The target was the large ribosomal RNA subunit accumulation protein YceD, from Cardiobacteriaceae.

Target sequence: MRPLATQAPQFIDPWNFAQGRKTLCATLPLCDTQEVKQWVKKDDVVSFHIKGMIDEYRQPHLMGSFALTLTLQCQRCLNAMQWPLEHEFDYVLIRDETQEDKVEGNSETLICTENTMDLVWFLEEEILLAMPMIAKHDNCLPPAHVNEKLPSSEHPFAALKEMMKSKEQP

Starting minibinder: GSKFEEAYDKIEEILEKVIKSGSPEDMIKAPSKIKEVLESYGISLEEFLKNYPNFKLNYLGLLKRVKKAKKYFQ

Predicted structure:
Amino acid sequence: MRPLATQAPQFIDPWNFAQGRKTLCATLPLCDTQEVKQWVKKDDVVSFHIKGMIDEYRQPHLMGSFALTLTLQCQRCLNAMQWPLEHEFDYVLIRDETQEDKVEGNSETLICTENTMDLVWFLEEEILLAMPMIAKHDNCLPPAHVNEKLPSSEHPFAALKEMMKSKEQP
Amino acid sequence: GSKFEEAYDKIEEILEKVIKSGSPEDMIKAPSKIKEVLESYGISLEEFLKNYPNFKLNYLGLLKRVKKAKKYFQ
Repeated sequence: MRPLATQAPQFIDPWNFAQGRKTLCATLPLCDTQEVKQWVKKDDVVSFHIKGMIDEYRQPHLMGSFALTLTLQCQRCLNAMQWPLEHEFDYVLIRDETQEDKVEGNSETLICTENTMDLVWFLEEEILLAMPMIAKHDNCLPPAHVNEKLPSSEHPFAALKEMMKSKEQP
Repeated sequence: GSKFEEAYDKIEEILEKVIKSGSPEDMIKAPSKIKEVLESYGISLEEFLKNYPNFKLNYLGLLKRVKKAKKYFQ
């Protein structure tokens, strides 16, 4: 069965999804998010897969994965950077916080009081949870430090020269 | 160096320590340490986020991680 490369429904019933072992492979427009929309192109989407499951303890699960690319500003060089973000999730569904202690195993929980869940909301929560704490390139330079090796012991070839010079000691 | 850049550098140090340690305790304490840094520079969180809009996303993500960590390690 070929998944549609089309938009997802806005809402699902997570309990029915888990009970029925349903699957959904779809995309959602990121422009519908509250926070994430500011960091993506208006036509960007999140691609996701959600699967319902009942575990060995008869607990309902909502599990899956998502992928998107954010456009962030590197904190060091100030240039735009593409940040691919992929993450998997697996939640035991519970009705309220009082059920947290009754969950078997070490699974995380998702509180779904109602029989409806906003998919845009859910995915935005997962995207935020997967966000990096620090956004910068591995090896970039600040704009002010593009200039050469003026008084810096951290320059690579300056460090090499120092090692060679000190060994030699003319 | 503006006060915003100095505050950001200290906040980054806090977050790098959390990443290196992998400690739930360090993660749980990070938001309060970030607020203390901002307060020491006379900067509100709202004002800081206006100057570093990318950090808003990182900060929201941190808060969600903290909530998860508190659930497991309190």

All structures were generated by a model, and all effects on binding were predicted from them rather than measured.

The first variant carried V18W, at a valine in the binder's helix 1 that rested against the target's Met133. V18W was predicted to make binding weaker, so the starting design remained the running best. The variant could not be placed reliably on the target. Tryptophan may have been too bulky for the space beside the methionine.

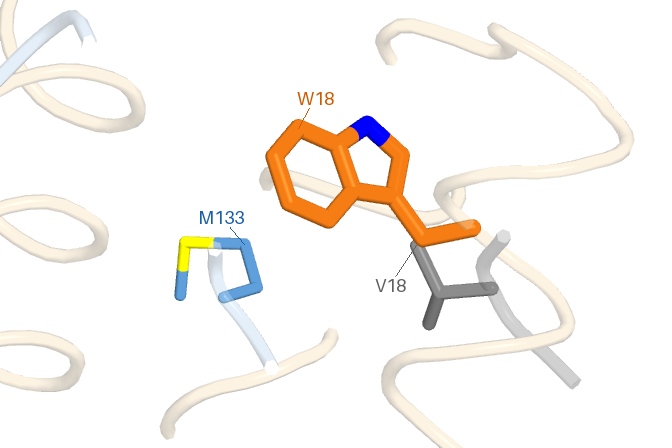
V18W beside the target's Met133, with the old side chain in gray, the new one in orange and the target in blue. Each close-up shows one of several predicted models, with close polar atoms joined by dashes; only those that persist from model to model count as bonds in the text.

L57F changed a helix 4 leucine that sat among the target's Glu35, Trp39, Leu128 and Met131. Carrying L57F, the modelled complex appeared less stable than the running best, and the mutation was dropped. No dependable binding mode emerged. A site enclosed by these neighbours probably accommodated a branched aliphatic chain more easily than a larger, rigid ring.

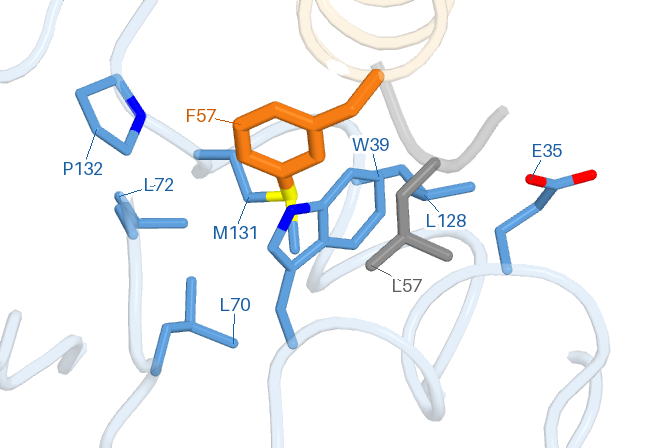
L57F among target residues including Glu35, Trp39, Leu128 and Met131.

E12A replaced a helix 1 glutamate that touched the target's Ile134 and formed a salt bridge with its Lys136. Following E12A, the complex was predicted to be less stable, and the starting design stayed in place. The variant's position on the target was uncertain, but alanine cannot pair with a lysine, so loss of the salt bridge was a likely cause.

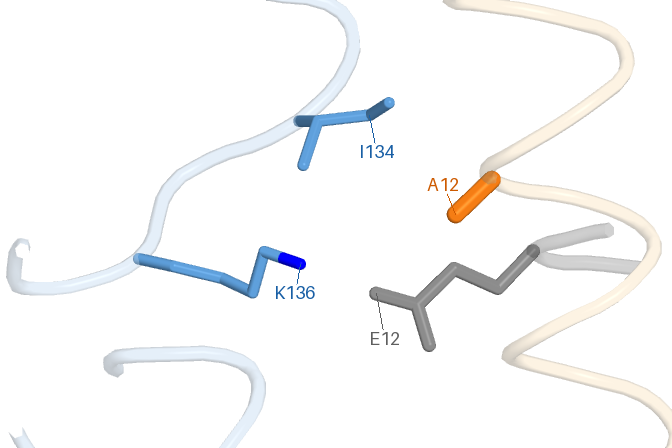
E12A with the target's Ile134 and Lys136.

R65K altered a helix 4 arginine that hydrogen-bonded to the target backbone at Leu129 and Met131 and lay against Met133. R65K made predicted binding stronger, and this variant became the running best. Lys65 kept both backbone bonds and leaned on the target's Leu129. Elsewhere, the binder's Leu57 and Tyr72 reached the target's Val36 and Glu108 respectively, while its Tyr8 lost a hydrogen bond to the target's Gln75. The slimmer lysine may have satisfied the same carbonyls while letting helix 4 settle more closely.

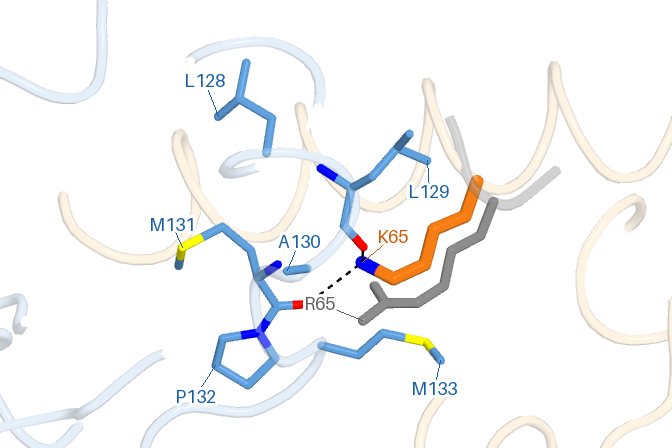
R65K beside the target stretch from Leu128 to Met133.

D9N removed the charge from a helix 1 aspartate that had no lasting contact with the target. With D9N, the computed complex appeared about as stable as the running best, and the mutation was not kept. Asn9 found no partner either. The binder's Asn54 lost its contact with the target's Leu72 and its bond to the Gln73 backbone, at no evident cost.

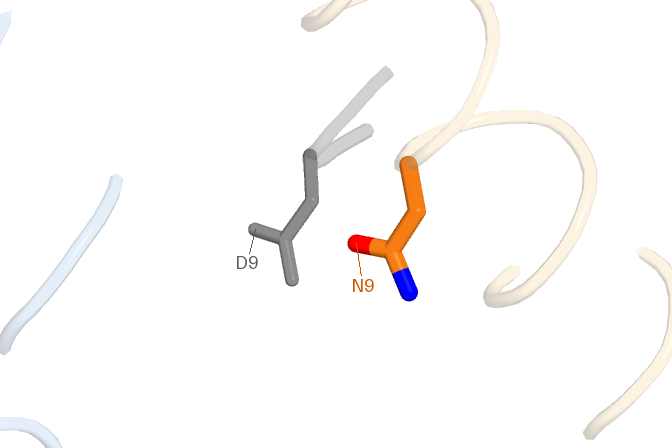
D9N, with no target residue near enough to be drawn.

S2N changed a loop serine near the binder's N-terminus, which did not engage the target. Following S2N, predicted stability was about equal, and the running best stood. Asn2 also stayed clear of the interface, which probably explained the lack of effect.

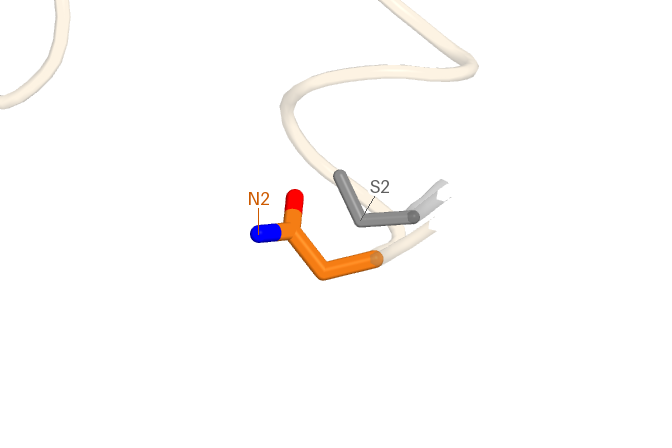
S2N, with no target residue within drawing range.

E36K reversed a charge on the binder's helix 2, at a position with no regular partner on the target. E36K made predicted binding essentially no different and was left out. Lys36 formed no persistent contact, suggesting that the charge here mattered little to the interface.

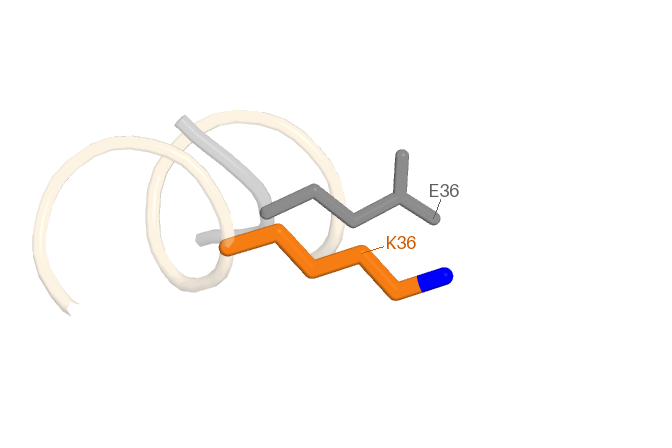
E36K, with the target too distant to be shown.

K65F put an aromatic ring in place of the binder lysine that touched the target's Leu129 and bonded to the backbone of Leu129 and Met131. Carrying K65F, the modelled complex appeared far less stable than the running best, so Lys65 stayed. No trustworthy arrangement of the two chains was found. Unlike arginine and lysine, phenylalanine has no side-chain hydrogen-bond donor, and it probably left the target's carbonyls unsatisfied.

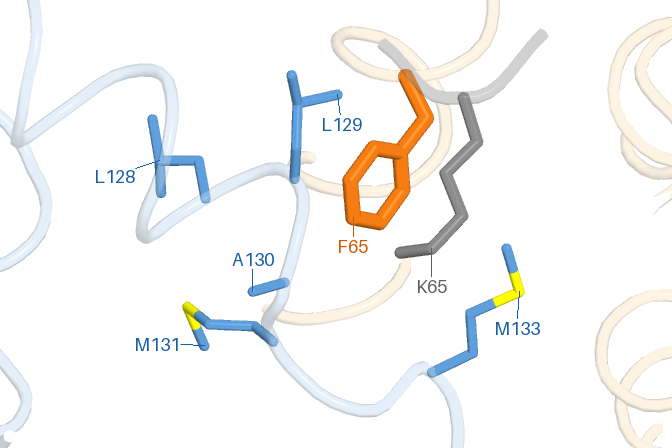
K65F with the target's Leu128, Leu129, Ala130, Met131 and Met133.

E39D+N58L changed two binder positions. Glu39, on helix 2, had no consistent target contact, whereas Asn58, on helix 4, bonded to the backbone of the target's Pro132 and touched Met133. Following E39D+N58L, the complex was predicted to be far more stable, and both mutations joined R65K in the running best. Asp39 remained out of contact, while Leu58 nestled against the target's Pro132 and Ile134. The binder's Tyr8 regained its hydrogen bond to the target's Gln75, and its Glu12 lost touch with the target's Ile134. Covering nonpolar surface with leucine was a plausible source of the gain, but neither mutation was tested alone, so the credit belonged to the pair.

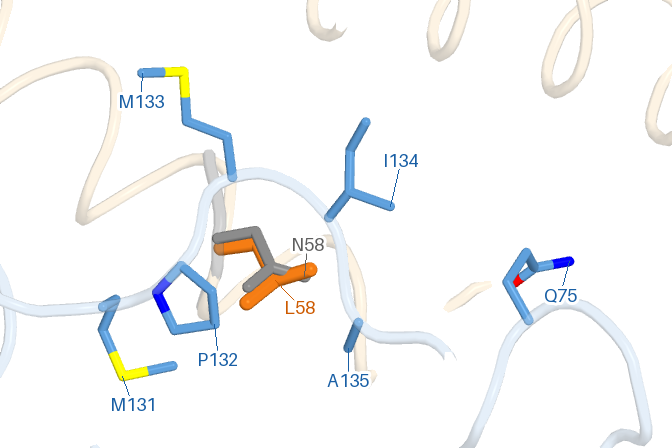
N58L with the target's Gln75 and the stretch from Met131 to Ala135.

L15V+G61Y shortened a helix 1 leucine that lay on the target's Met133 and Ile134, and added a ring at a helix 4 glycine that only grazed the target's Leu128. The pair made predicted binding much weaker and was discarded. The variant had no reliable placement. Valine may have fallen short of the hydrophobic patch, tyrosine may have wedged the chains apart, or both; the effects could not be separated.

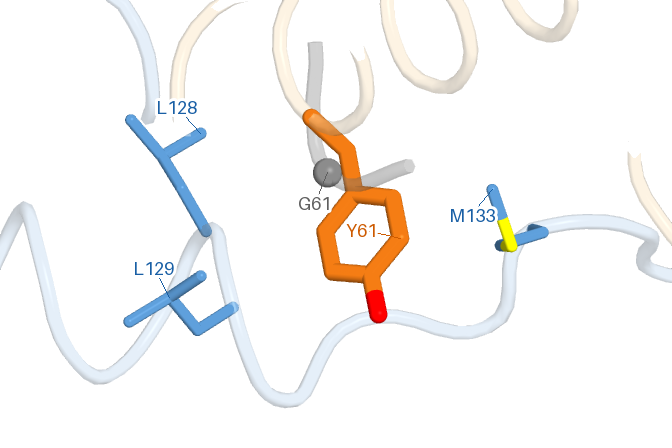
G61Y with the target's Leu128, Leu129 and Met133.

K56Q neutralised a helix 4 lysine that formed a salt bridge with the target's Glu35. With K56Q, the modelled complex appeared roughly as stable as the running best, which kept Lys56. Gln56 made no sustained contact with the target. This salt bridge therefore seemed to contribute little, as is common when water competes for both charges.

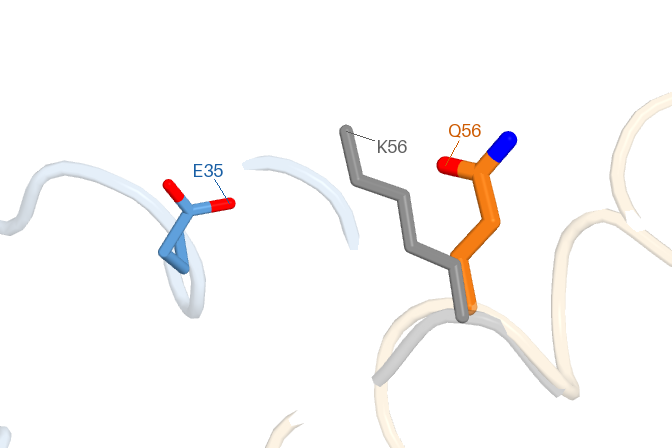
K56Q beside the target's Glu35.

N54G removed a helix 4 side chain that touched the target's Trp39, Leu72 and Gln73, at a residue that also hydrogen-bonded to the Gln73 backbone. Following N54G, the complex was computed to be more stable, and the mutation was added to the running best. Gly54 bonded to the target's Gln73 through its own backbone. The binder's Tyr52 now reached the target's Leu78, and its Glu12 lay against the target's Lys136. In exchange, the binder's Tyr8 lost its bond to the target's Gln75, and its Leu58 parted from the target's Ile134. Glycine's small size and flexibility may have let this end of the helix and the adjoining loop fit the target better.

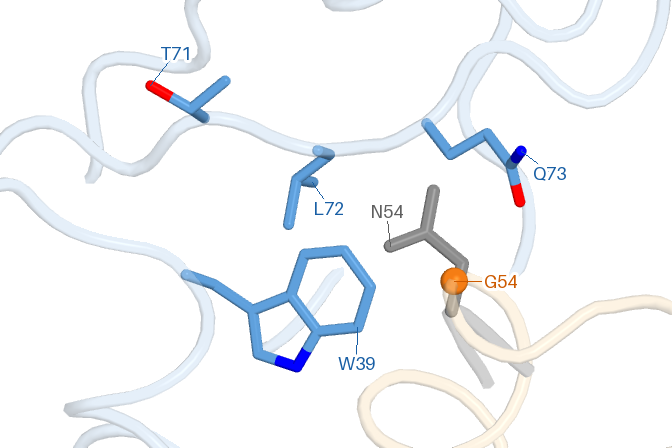
N54G with the target's Trp39, Thr71, Leu72 and Gln73.

E12A was tried again in this new background, where the binder's Glu12 touched the target's Gln75, Ile134 and Lys136, with a hydrogen bond to Gln75 and a salt bridge to Lys136. E12A made predicted binding far weaker and was rejected. Again, no well-defined complex resulted. The penalty was larger than before, perhaps because the glutamate now supported a wider set of interactions.

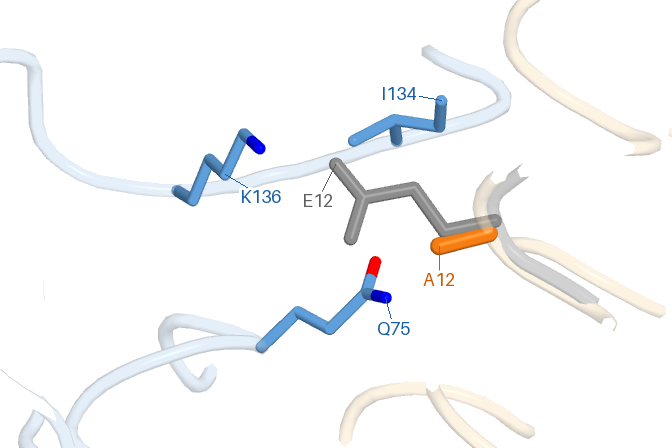
The E12A variant laid onto the earlier design's pose, with the target's Gln75, Ile134 and Lys136.

E12D kept the charge of the same glutamate but shortened the side chain that met the target's Gln75, Ile134 and Lys136. Carrying E12D, the modelled complex appeared much less stable than the running best, so Glu12 was retained. The new contacts could not be established. Together with the alanine variants, this suggested that the position needed both a carboxylate and the length to deliver it.

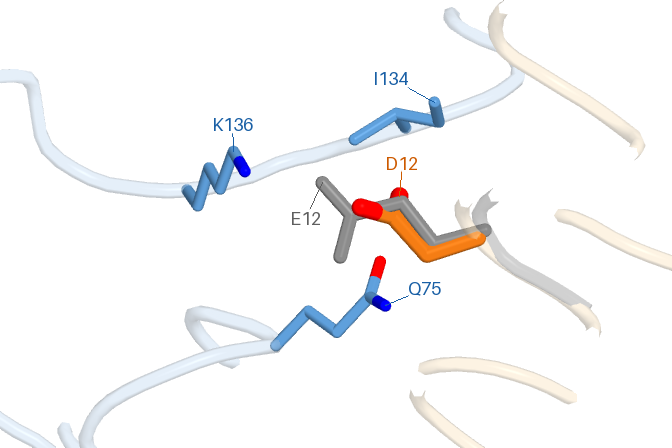
The E12D variant laid onto the earlier design's pose, with the target's Gln75, Ile134 and Lys136.

L60N put a polar amide in place of a helix 4 leucine that rested on the target's Glu35. Following L60N, the complex was predicted to be far less stable, and the running best was unchanged. The binder adopted a different pose, in which Asn60 had no regular target partner. Asparagine offers less nonpolar surface and favors helices less than leucine, though the lost contact alone did not explain so large an effect.

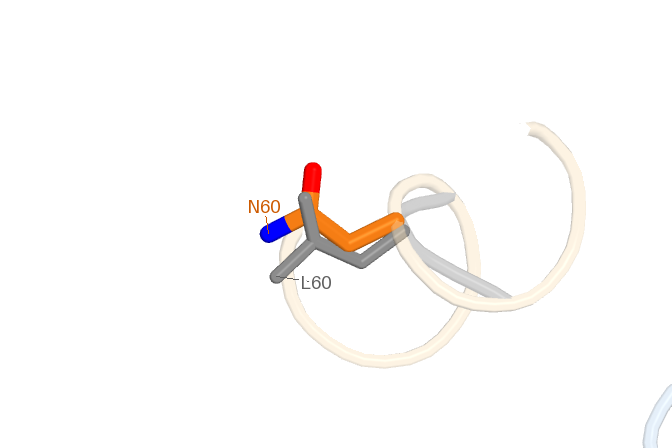
L60N, with the old binder laid onto the new pose and no target residue close enough to be drawn.

The best design overall carried E39D+N54G+N58L+R65K. It was predicted to bind far better than the starting design, and its interface was modelled with confidence.

Final sequence: GSKFEEAYDKIEEILEKVIKSGSPEDMIKAPSKIKEVLDSYGISLEEFLKNYPGFKLLYLGLLKKVKKAKKYFQ

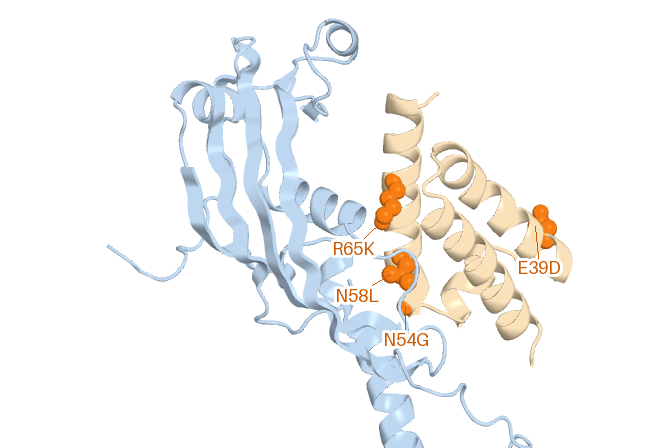
The whole final complex, with the target in pale blue, the binder in pale orange and the side chains that differ from the start as orange spheres.

Against YceD, the predictions favored a binder that covered two nonpolar areas with moderately sized hydrophobic side chains. The binder's Leu15, Val18, Ile19 and Met27 gathered around the target's Met133 and Ile134, while its Leu57 fitted among the target's Val36, Trp39, Leu128 and Met131. Leucine at binder position 58, against the target's Pro132, was favored in combination with Asp39, and glycine suited position 54, beside the target's Gln73.

The best-supported polar choices were a full-length glutamate at binder position 12, reaching the target's Gln75 and Lys136, and a hydrogen-bond donor at position 65, preferably lysine, for the target backbone at Leu129 and Met131. The binder's Lys64, Lys68 and Lys71 paired with the target's Glu125, Glu108 and Glu100 respectively but were never varied, and the salt bridge from its Lys56 appeared dispensable. The mutations at binder positions 2, 9 and 36 made little difference. The predictions argued against aromatic rings at binder positions 18, 57 and 65, a shorter side chain at 12, asparagine in place of Leu60, and the combination L15V+G61Y.